# Shaping a minibinder for a Tubby-like domain

How can a small helical protein cover exposed aromatic rings and hydrophobic side chains while also satisfying nearby positive charges and backbone groups? This site on a Tubby C-terminal-like domain-containing protein from leotiomyceta poses that problem to a 63-residue minibinder.

Target sequence: MDADLRAPPSPVCLIKGHITERESVIWVRVHDRHLQDITIAGDDGEKLFSVEGPGGYSSMTLRRPLKDASGQPVFDLRRKIGWLVEDASGSKFAELCHKKFFTSQHTAIDGKILSSGELVEMRPRDAMGIINYVNIGNATIAEIAVHSNNIKKRFVRDRDISVYRVRVAQGVDLSLVILMAMIRAEMAHVWQK

Starting binder: DPILYPLYFNYYFALEYMEVTLRDHRNGEYSDDEARGYLAKFAGIAAILAAKIAYEERKKAQQ

Folding the sequences together gives this model.
Amino acid sequence: MDADLRAPPSPVCLIKGHITERESVIWVRVHDRHLQDITIAGDDGEKLFSVEGPGGYSSMTLRRPLKDASGQPVFDLRRKIGWLVEDASGSKFAELCHKKFFTSQHTAIDGKILSSGELVEMRPRDAMGIINYVNIGNATIAEIAVHSNNIKKRFVRDRDISVYRVRVAQGVDLSLVILMAMIRAEMAHVWQK
Amino acid sequence: DPILYPLYFNYYFALEYMEVTLRDHRNGEYSDDEARGYLAKFAGIAAILAAKIAYEERKKAQQ
Repeated sequence: MDADLRAPPSPVCLIKGHITERESVIWVRVHDRHLQDITIAGDDGEKLFSVEGPGGYSSMTLRRPLKDASGQPVFDLRRKIGWLVEDASGSKFAELCHKKFFTSQHTAIDGKILSSGELVEMRPRDAMGIINYVNIGNATIAEIAVHSNNIKKRFVRDRDISVYRVRVAQGVDLSLVILMAMIRAEMAHVWQK
Repeated sequence: DPILYPLYFNYYFALEYMEVTLRDHRNGEYSDDEARGYLAKFAGIAAILAAKIAYEERKKAQQ
């Protein structure tokens, strides 16, 4: 039984212009171990966003620029102790962290949108963190499910290293949910690199 | 394993934060004191998690 999703009480935006018109499914396909090459598409296969990074380095300090379907920049995800989200000019939008090392909720992330002070969180449903919920207050705005994970496999039939199926409520900023899915993917890549 | 998996996950994540600390120190983003503090913190966390993993592995092997 899928979780009931709902919009937050008022719109919470990381980046203006990407609010869902209805409950949607998107697919986040990670093509490399360092999150430099990601394709994000709707359930119908329409490309919605991509990450086109500068190369295949370990991405500790590398840019992971998210771009919309037209190639316009949306944000840049930076790895620190935690995660930092920047615009193209280097101004900070959001900070997110995983600080709880002595908990079974190992994929739990707390995030803050710096302009508004609004809080977002990701919490696992299960002990393995296969399904995570994205919450704003009491509203579960998205579900991020591991669809496949080929991080340790020697032979990958397509270029997908990991794939996430993401359900998103109506009235939700896709860029925010994509951010949380990228962080979820990076956490898996740390564990299995 | 719902007990061991989160322990290993968090253990490797603590090690990863030590690696991030070293990289950011080399890049001039942390002072020597800041880097030393972060390294001590995450090494301590990793040691506690390693001990918990060892305990749970022994317990599992006895079943």

All structures and binding outcomes here come from computation, not measurement. Each mutant is built from and compared with the template, the best design so far. Changes always refer to binder residues.

## Mutant 1

Problem: Could p.Glu16Asn give the binder a tighter hold?

Solution: Yes, the predicted hold is tighter, and this becomes the template. In the binder's first helix, Glu16 forms salt bridges with target Arg79 and Lys193. Asn16 instead hydrogen-bonds to Arg79 and still rests against target Val190. A shorter polar side chain may fit better, although binder Tyr17 also rearranges its contacts.

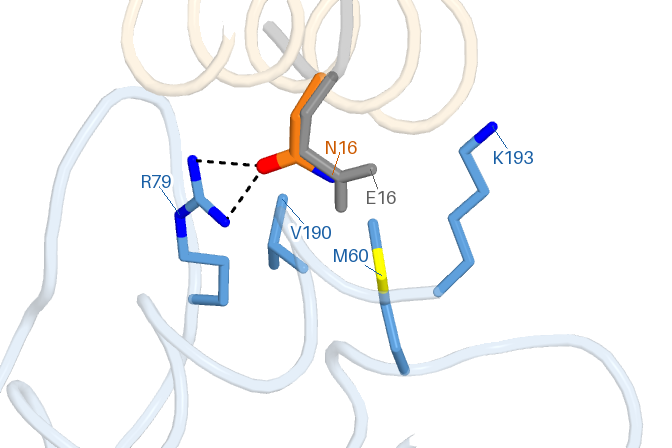
At p.Glu16Asn, the old side chain is gray, the new one orange, and target Arg79, Val190 and Lys193 blue. These views use one predicted model apiece and draw its polar contacts as dashes; the text counts only contacts that most of the models share.

## Mutant 2

Problem: Is p.Tyr5Ile + p.Pro6Tyr predicted to improve on the template?

Solution: No, it is a large step backward. These first-helix positions leave target Ser104, His106, Met128 and Trp191 as the binder docks differently. Ile5 now meets target Phe101 and Phe102, while Tyr6 meets target Ile81 and Cys97. Either change could be responsible.

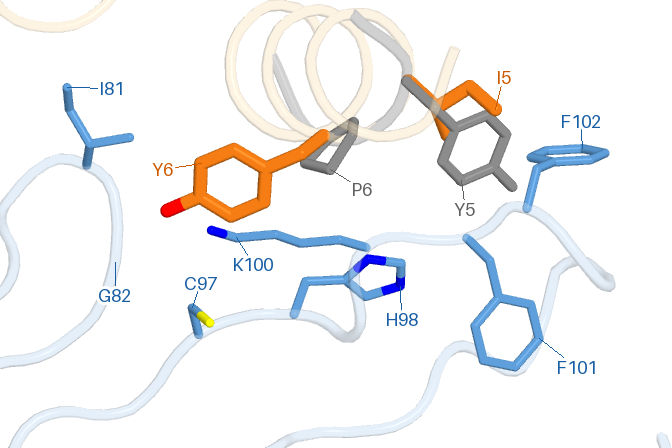
An overlay shows p.Tyr5Ile + p.Pro6Tyr with target Ile81, Cys97, Phe101 and Phe102.

## Mutant 3

Problem: Where does p.Phe9His + p.Tyr38Phe land relative to the template?

Solution: On par in the prediction, so the template stays. His9 keeps target His106 and Trp191 but loses Thr107 and Met187. In the second helix, Phe38 touches target Ile81 as tyrosine does, suggesting that the hydroxyl matters little there.

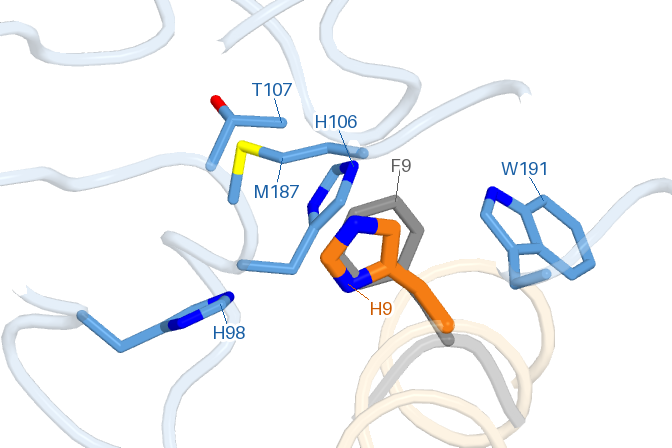
The p.Phe9His change appears with target His106, Thr107, Met187 and Trp191.

## Mutant 4

Problem: Could p.Phe9His + p.Phe13Met tighten the binder's hold?

Solution: No, a much looser hold is predicted. The template's phenylalanines together cover a largely hydrophobic patch including target Trp83, Phe101, Met187 and Trp191. Replacing both may remove too much packing, but the mutant cannot be placed reliably, so its contacts are unknown.

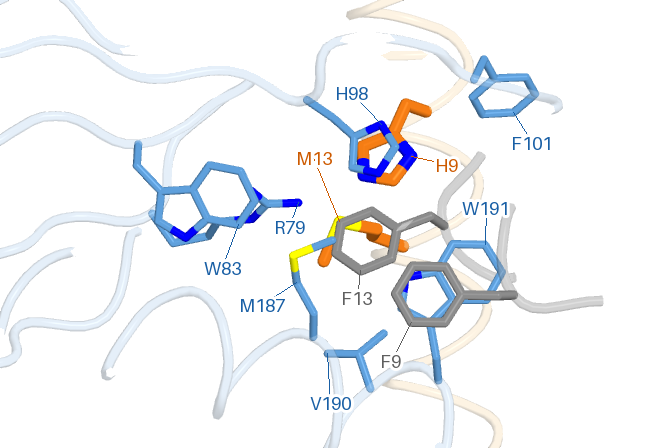
Target Trp83, Phe101, Met187 and Trp191 are drawn with p.Phe9His + p.Phe13Met.

## Mutant 5

Problem: Should we expect p.Asn16Asp + p.Phe42Tyr to be an improvement?

Solution: Yes, an improvement is predicted, and both changes enter the template. Asp16 restores salt bridges to target Arg79 and Lys193, plausibly combining short reach with complementary charge. Second-helix Tyr42 keeps phenylalanine's contacts with target Ile81 and Phe101. The binder also shifts, and neither change can claim the gain alone.

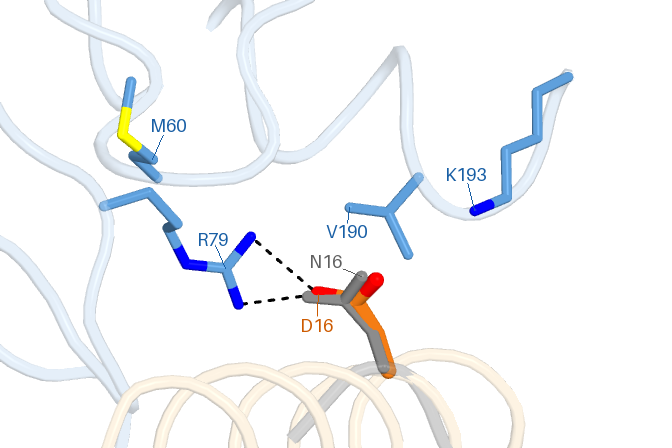
The p.Asn16Asp change appears with target Arg79, Val190 and Lys193.

## Mutant 6

Problem: Where does p.Tyr17Glu stand against the template?

Solution: Far below it in predicted binding. First-helix Tyr17 lies against target Ile81, Cys97 and Phe101 and hydrogen-bonds to the backbone of target Ile81 and His98. With glutamate, no dependable bound arrangement emerges. A carboxylate probably suits this hydrophobic setting poorly.

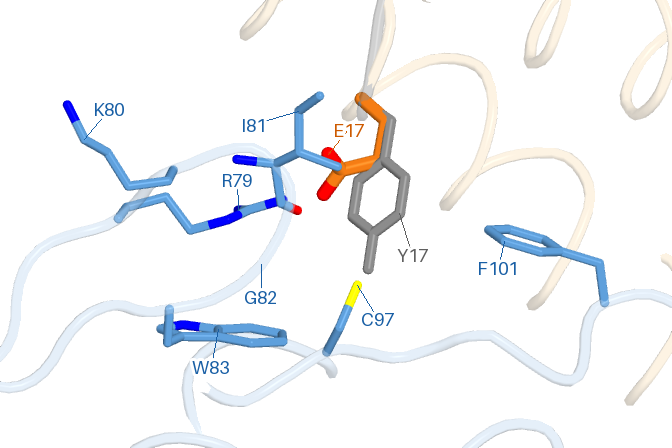
An overlay shows p.Tyr17Glu with target Ile81, Cys97 and Phe101.

## Mutant 7

Problem: Might p.Tyr12Lys + p.Asp16Asn strengthen the hold?

Solution: No, the modelled hold stays similar, and neither change is kept. First-helix Lys12 leans on target Trp191, as tyrosine does, and adds a hydrogen bond to its backbone. Asn16 trades the salt bridges for a hydrogen bond to target Arg79. A gain and a loss may cancel.

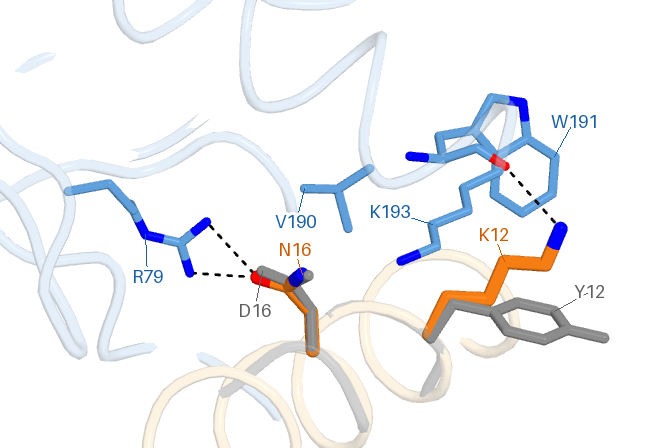
Target Arg79, Val190, Trp191 and Lys193 accompany p.Tyr12Lys + p.Asp16Asn.

## Mutant 8

Problem: Is p.Tyr5Phe + p.Tyr17Glu predicted to improve on the template?

Solution: No, it is a major step backward. Tyr5 normally meets target His106, Met128 and Trp191, and Tyr17 sits by target Ile81, but this mutant finds no convincing placement. Since p.Tyr17Glu alone is already very damaging, the result says little about position 5.

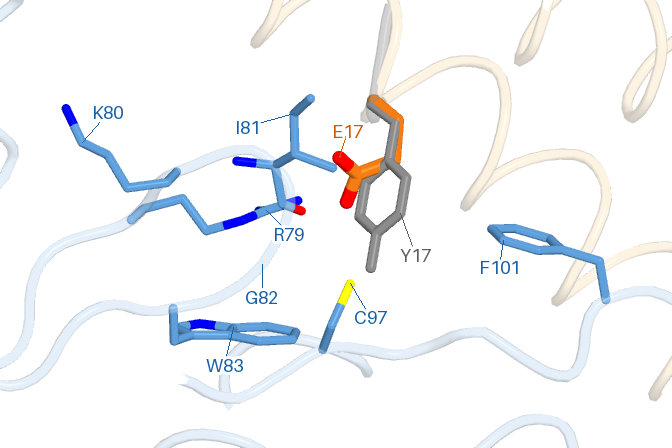
The p.Tyr17Glu change is overlaid beside target Ile81, Gly82 and Phe101.

## Mutant 9

Problem: Where does p.Tyr12Lys + p.Phe13Met land relative to the template?

Solution: Above it in the prediction, and both changes carry forward. Lys12 again bonds to the backbone of target Trp191. Met13 retains target His98, Met187 and Val190 while giving up Trp83 and Phe101. Nearby, binder Phe9 regains target Thr107, and binder Asn10 gains a hydrogen bond to the backbone of target Thr103. Flexible methionine may let the helix settle, though neither change is tested alone.

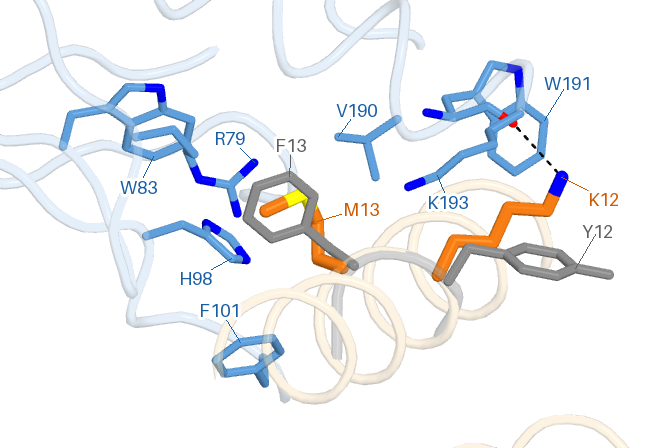
Target Trp83, His98, Val190 and Trp191 are drawn with p.Tyr12Lys + p.Phe13Met.

## Mutant 10

Problem: Could p.Tyr5Phe give the binder a tighter hold?

Solution: No, the computed hold is far looser. The binder adopts another orientation, with the ring leaving target His106, Met128 and Trp191 for His98 and Lys100. Only a hydroxyl is removed, and the packing contacts of Tyr5 do not explain why it matters so much.

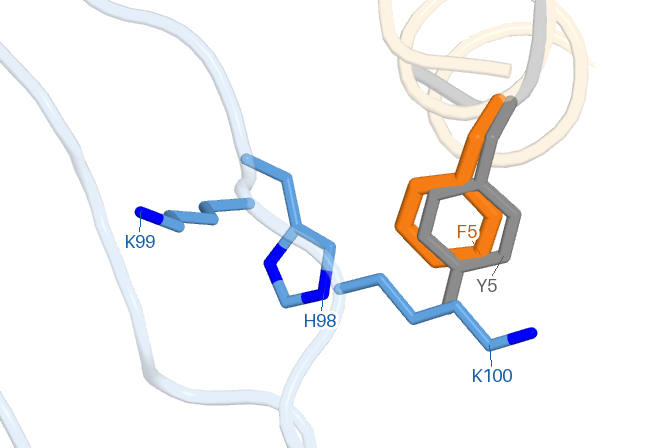
An overlay shows p.Tyr5Phe with target His98, Lys99 and Lys100.

## Mutant 11

Problem: Is p.Tyr5Phe + p.Tyr38His expected to be an improvement?

Solution: No, a large setback is predicted. In the template, Tyr5 touches the target's His106 patch and Tyr38 touches its Ile81, whereas the mutant's placement is too uncertain to interpret. The change at position 5 could account for this, leaving the effect of His38 unresolved.

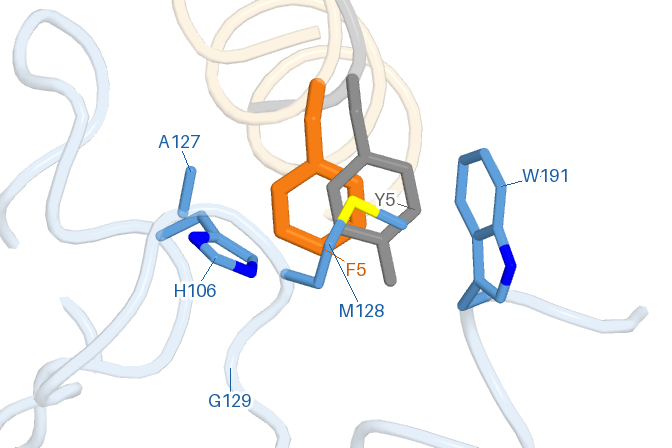
The p.Tyr5Phe change is overlaid beside target His106, Met128 and Trp191.

## Mutant 12

Problem: Where does p.Tyr5Phe + p.Val20Ile stand against the template?

Solution: Far below it, by prediction. The binder shifts, and Phe5 moves from the target's His106 patch to its Phe101. First-helix Val20 rests against target Arg79 and Lys80, whereas Ile20 only grazes target His189. Again, p.Tyr5Phe may be enough to cause the loss.

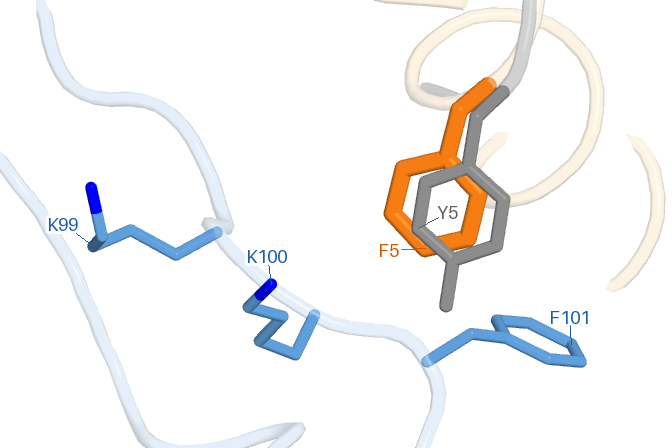
An overlay shows p.Tyr5Phe with target Lys99, Lys100 and Phe101.

## Mutant 13

Problem: Could p.Glu19Asp + p.Asn27Val tighten the hold?

Solution: No, the predicted hold is similar, and the template stands. The shorter Asp19 loses the salt bridge to target Lys193. At the end of the first helix, Val27 gives up asparagine's contact with target Met60. Both interactions appear dispensable.

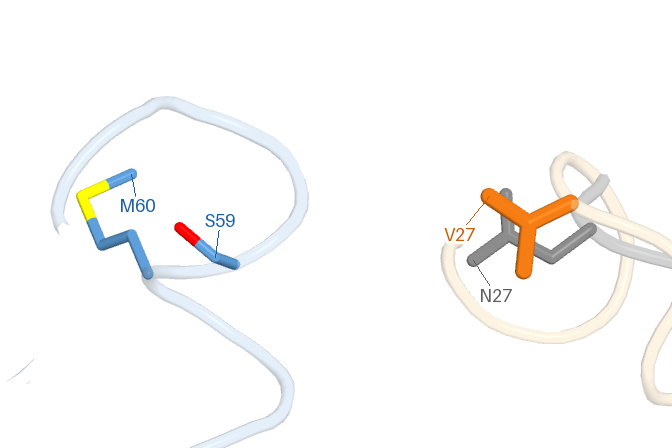
The p.Asn27Val change appears with target Ser59 and Met60.

## Mutant 14

Problem: Is p.Tyr17Glu predicted to improve the template that now carries Lys12 and Met13?

Solution: No, it is again a long step backward. Glu17 forms a salt bridge with target Arg79 but loses tyrosine's packing and its bond to the backbone of target His98. Binder Lys12 also loses its hydrogen bond. Charge pairing apparently cannot replace the ring and its hydroxyl.

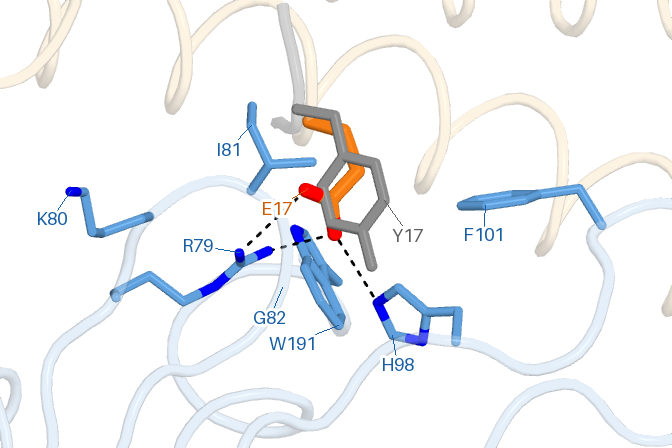
Target Arg79, Ile81, His98 and Phe101 accompany p.Tyr17Glu.

## Mutant 15

Problem: Where does p.Pro6Ala land relative to the template?

Solution: On par in modelled binding, so proline stays. Ala6 preserves the contacts with target Ser104 and His106, and binder Pro2 settles against target Ala127. A small side chain seems sufficient at position 6.

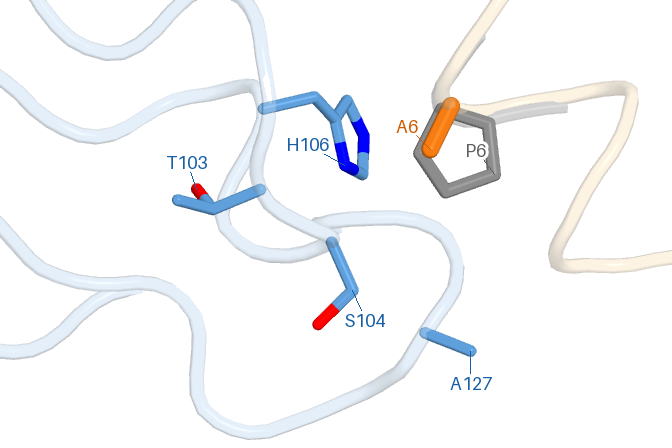
The p.Pro6Ala change appears with target Ser104, His106 and Ala127.

## Mutant 16

Problem: Might p.Pro2Asp + p.Asn10Glu give a tighter hold?

Solution: No, the expected hold is much looser. Pro2, in the binder's opening loop, only brushes target Ala127, and Asp2 finds no lasting partner. First-helix Asn10 hydrogen-bonds to target His98 and the backbone of Phe101 and Thr103. Glu10 instead pairs with target Arg79 in a different docking arrangement. Losing an amide that both donates and accepts hydrogen bonds is the likelier cause, though the changes are not separated.

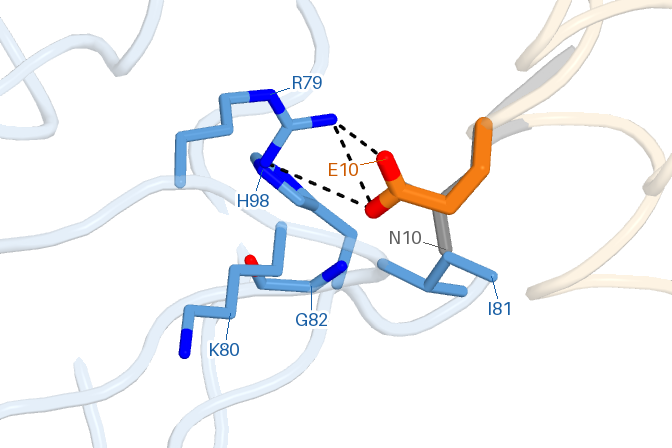
An overlay shows p.Asn10Glu with target Arg79, Ile81 and Gly82.

## What this target wants

The best design is mutant 9, predicted to bind far better than the start, with a confidently modelled interface. Relative to the start, it carries p.Tyr12Lys + p.Phe13Met + p.Glu16Asp + p.Phe42Tyr.

Final binder: DPILYPLYFNYKMALDYMEVTLRDHRNGEYSDDEARGYLAKYAGIAAILAAKIAYEERKKAQQ

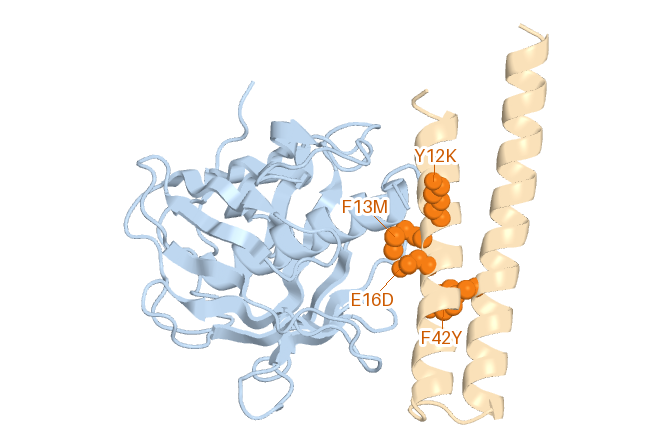
The whole complex shows the target in pale blue and the binder in pale orange, with side chains that differ from the start as orange spheres.

The predictions favor a first helix anchored by tyrosines: Tyr5 against target His106, Met128 and Trp191, and Tyr17 against target Ile81, Cys97 and Phe101. Between them, binder Phe9 and Met13 supply hydrophobic packing, while Asn10 and Lys12 hydrogen-bond to the target's backbone, although the evidence for these residues comes from paired changes. Binder position 16 favors a short polar side chain, with aspartate facing target Arg79 and Lys193 in the best design. On the second helix, Tyr38, Tyr42, Ile45, Ile48 and Leu49 cover target Ile81, Phe101 and Phe102.

Binder positions 6, 19, 27 and 38 appear to allow some variation. The predictions disfavor glutamate at 17, even the conservative phenylalanine at 5, histidine at 9 combined with methionine at 13, and probably glutamate at 10.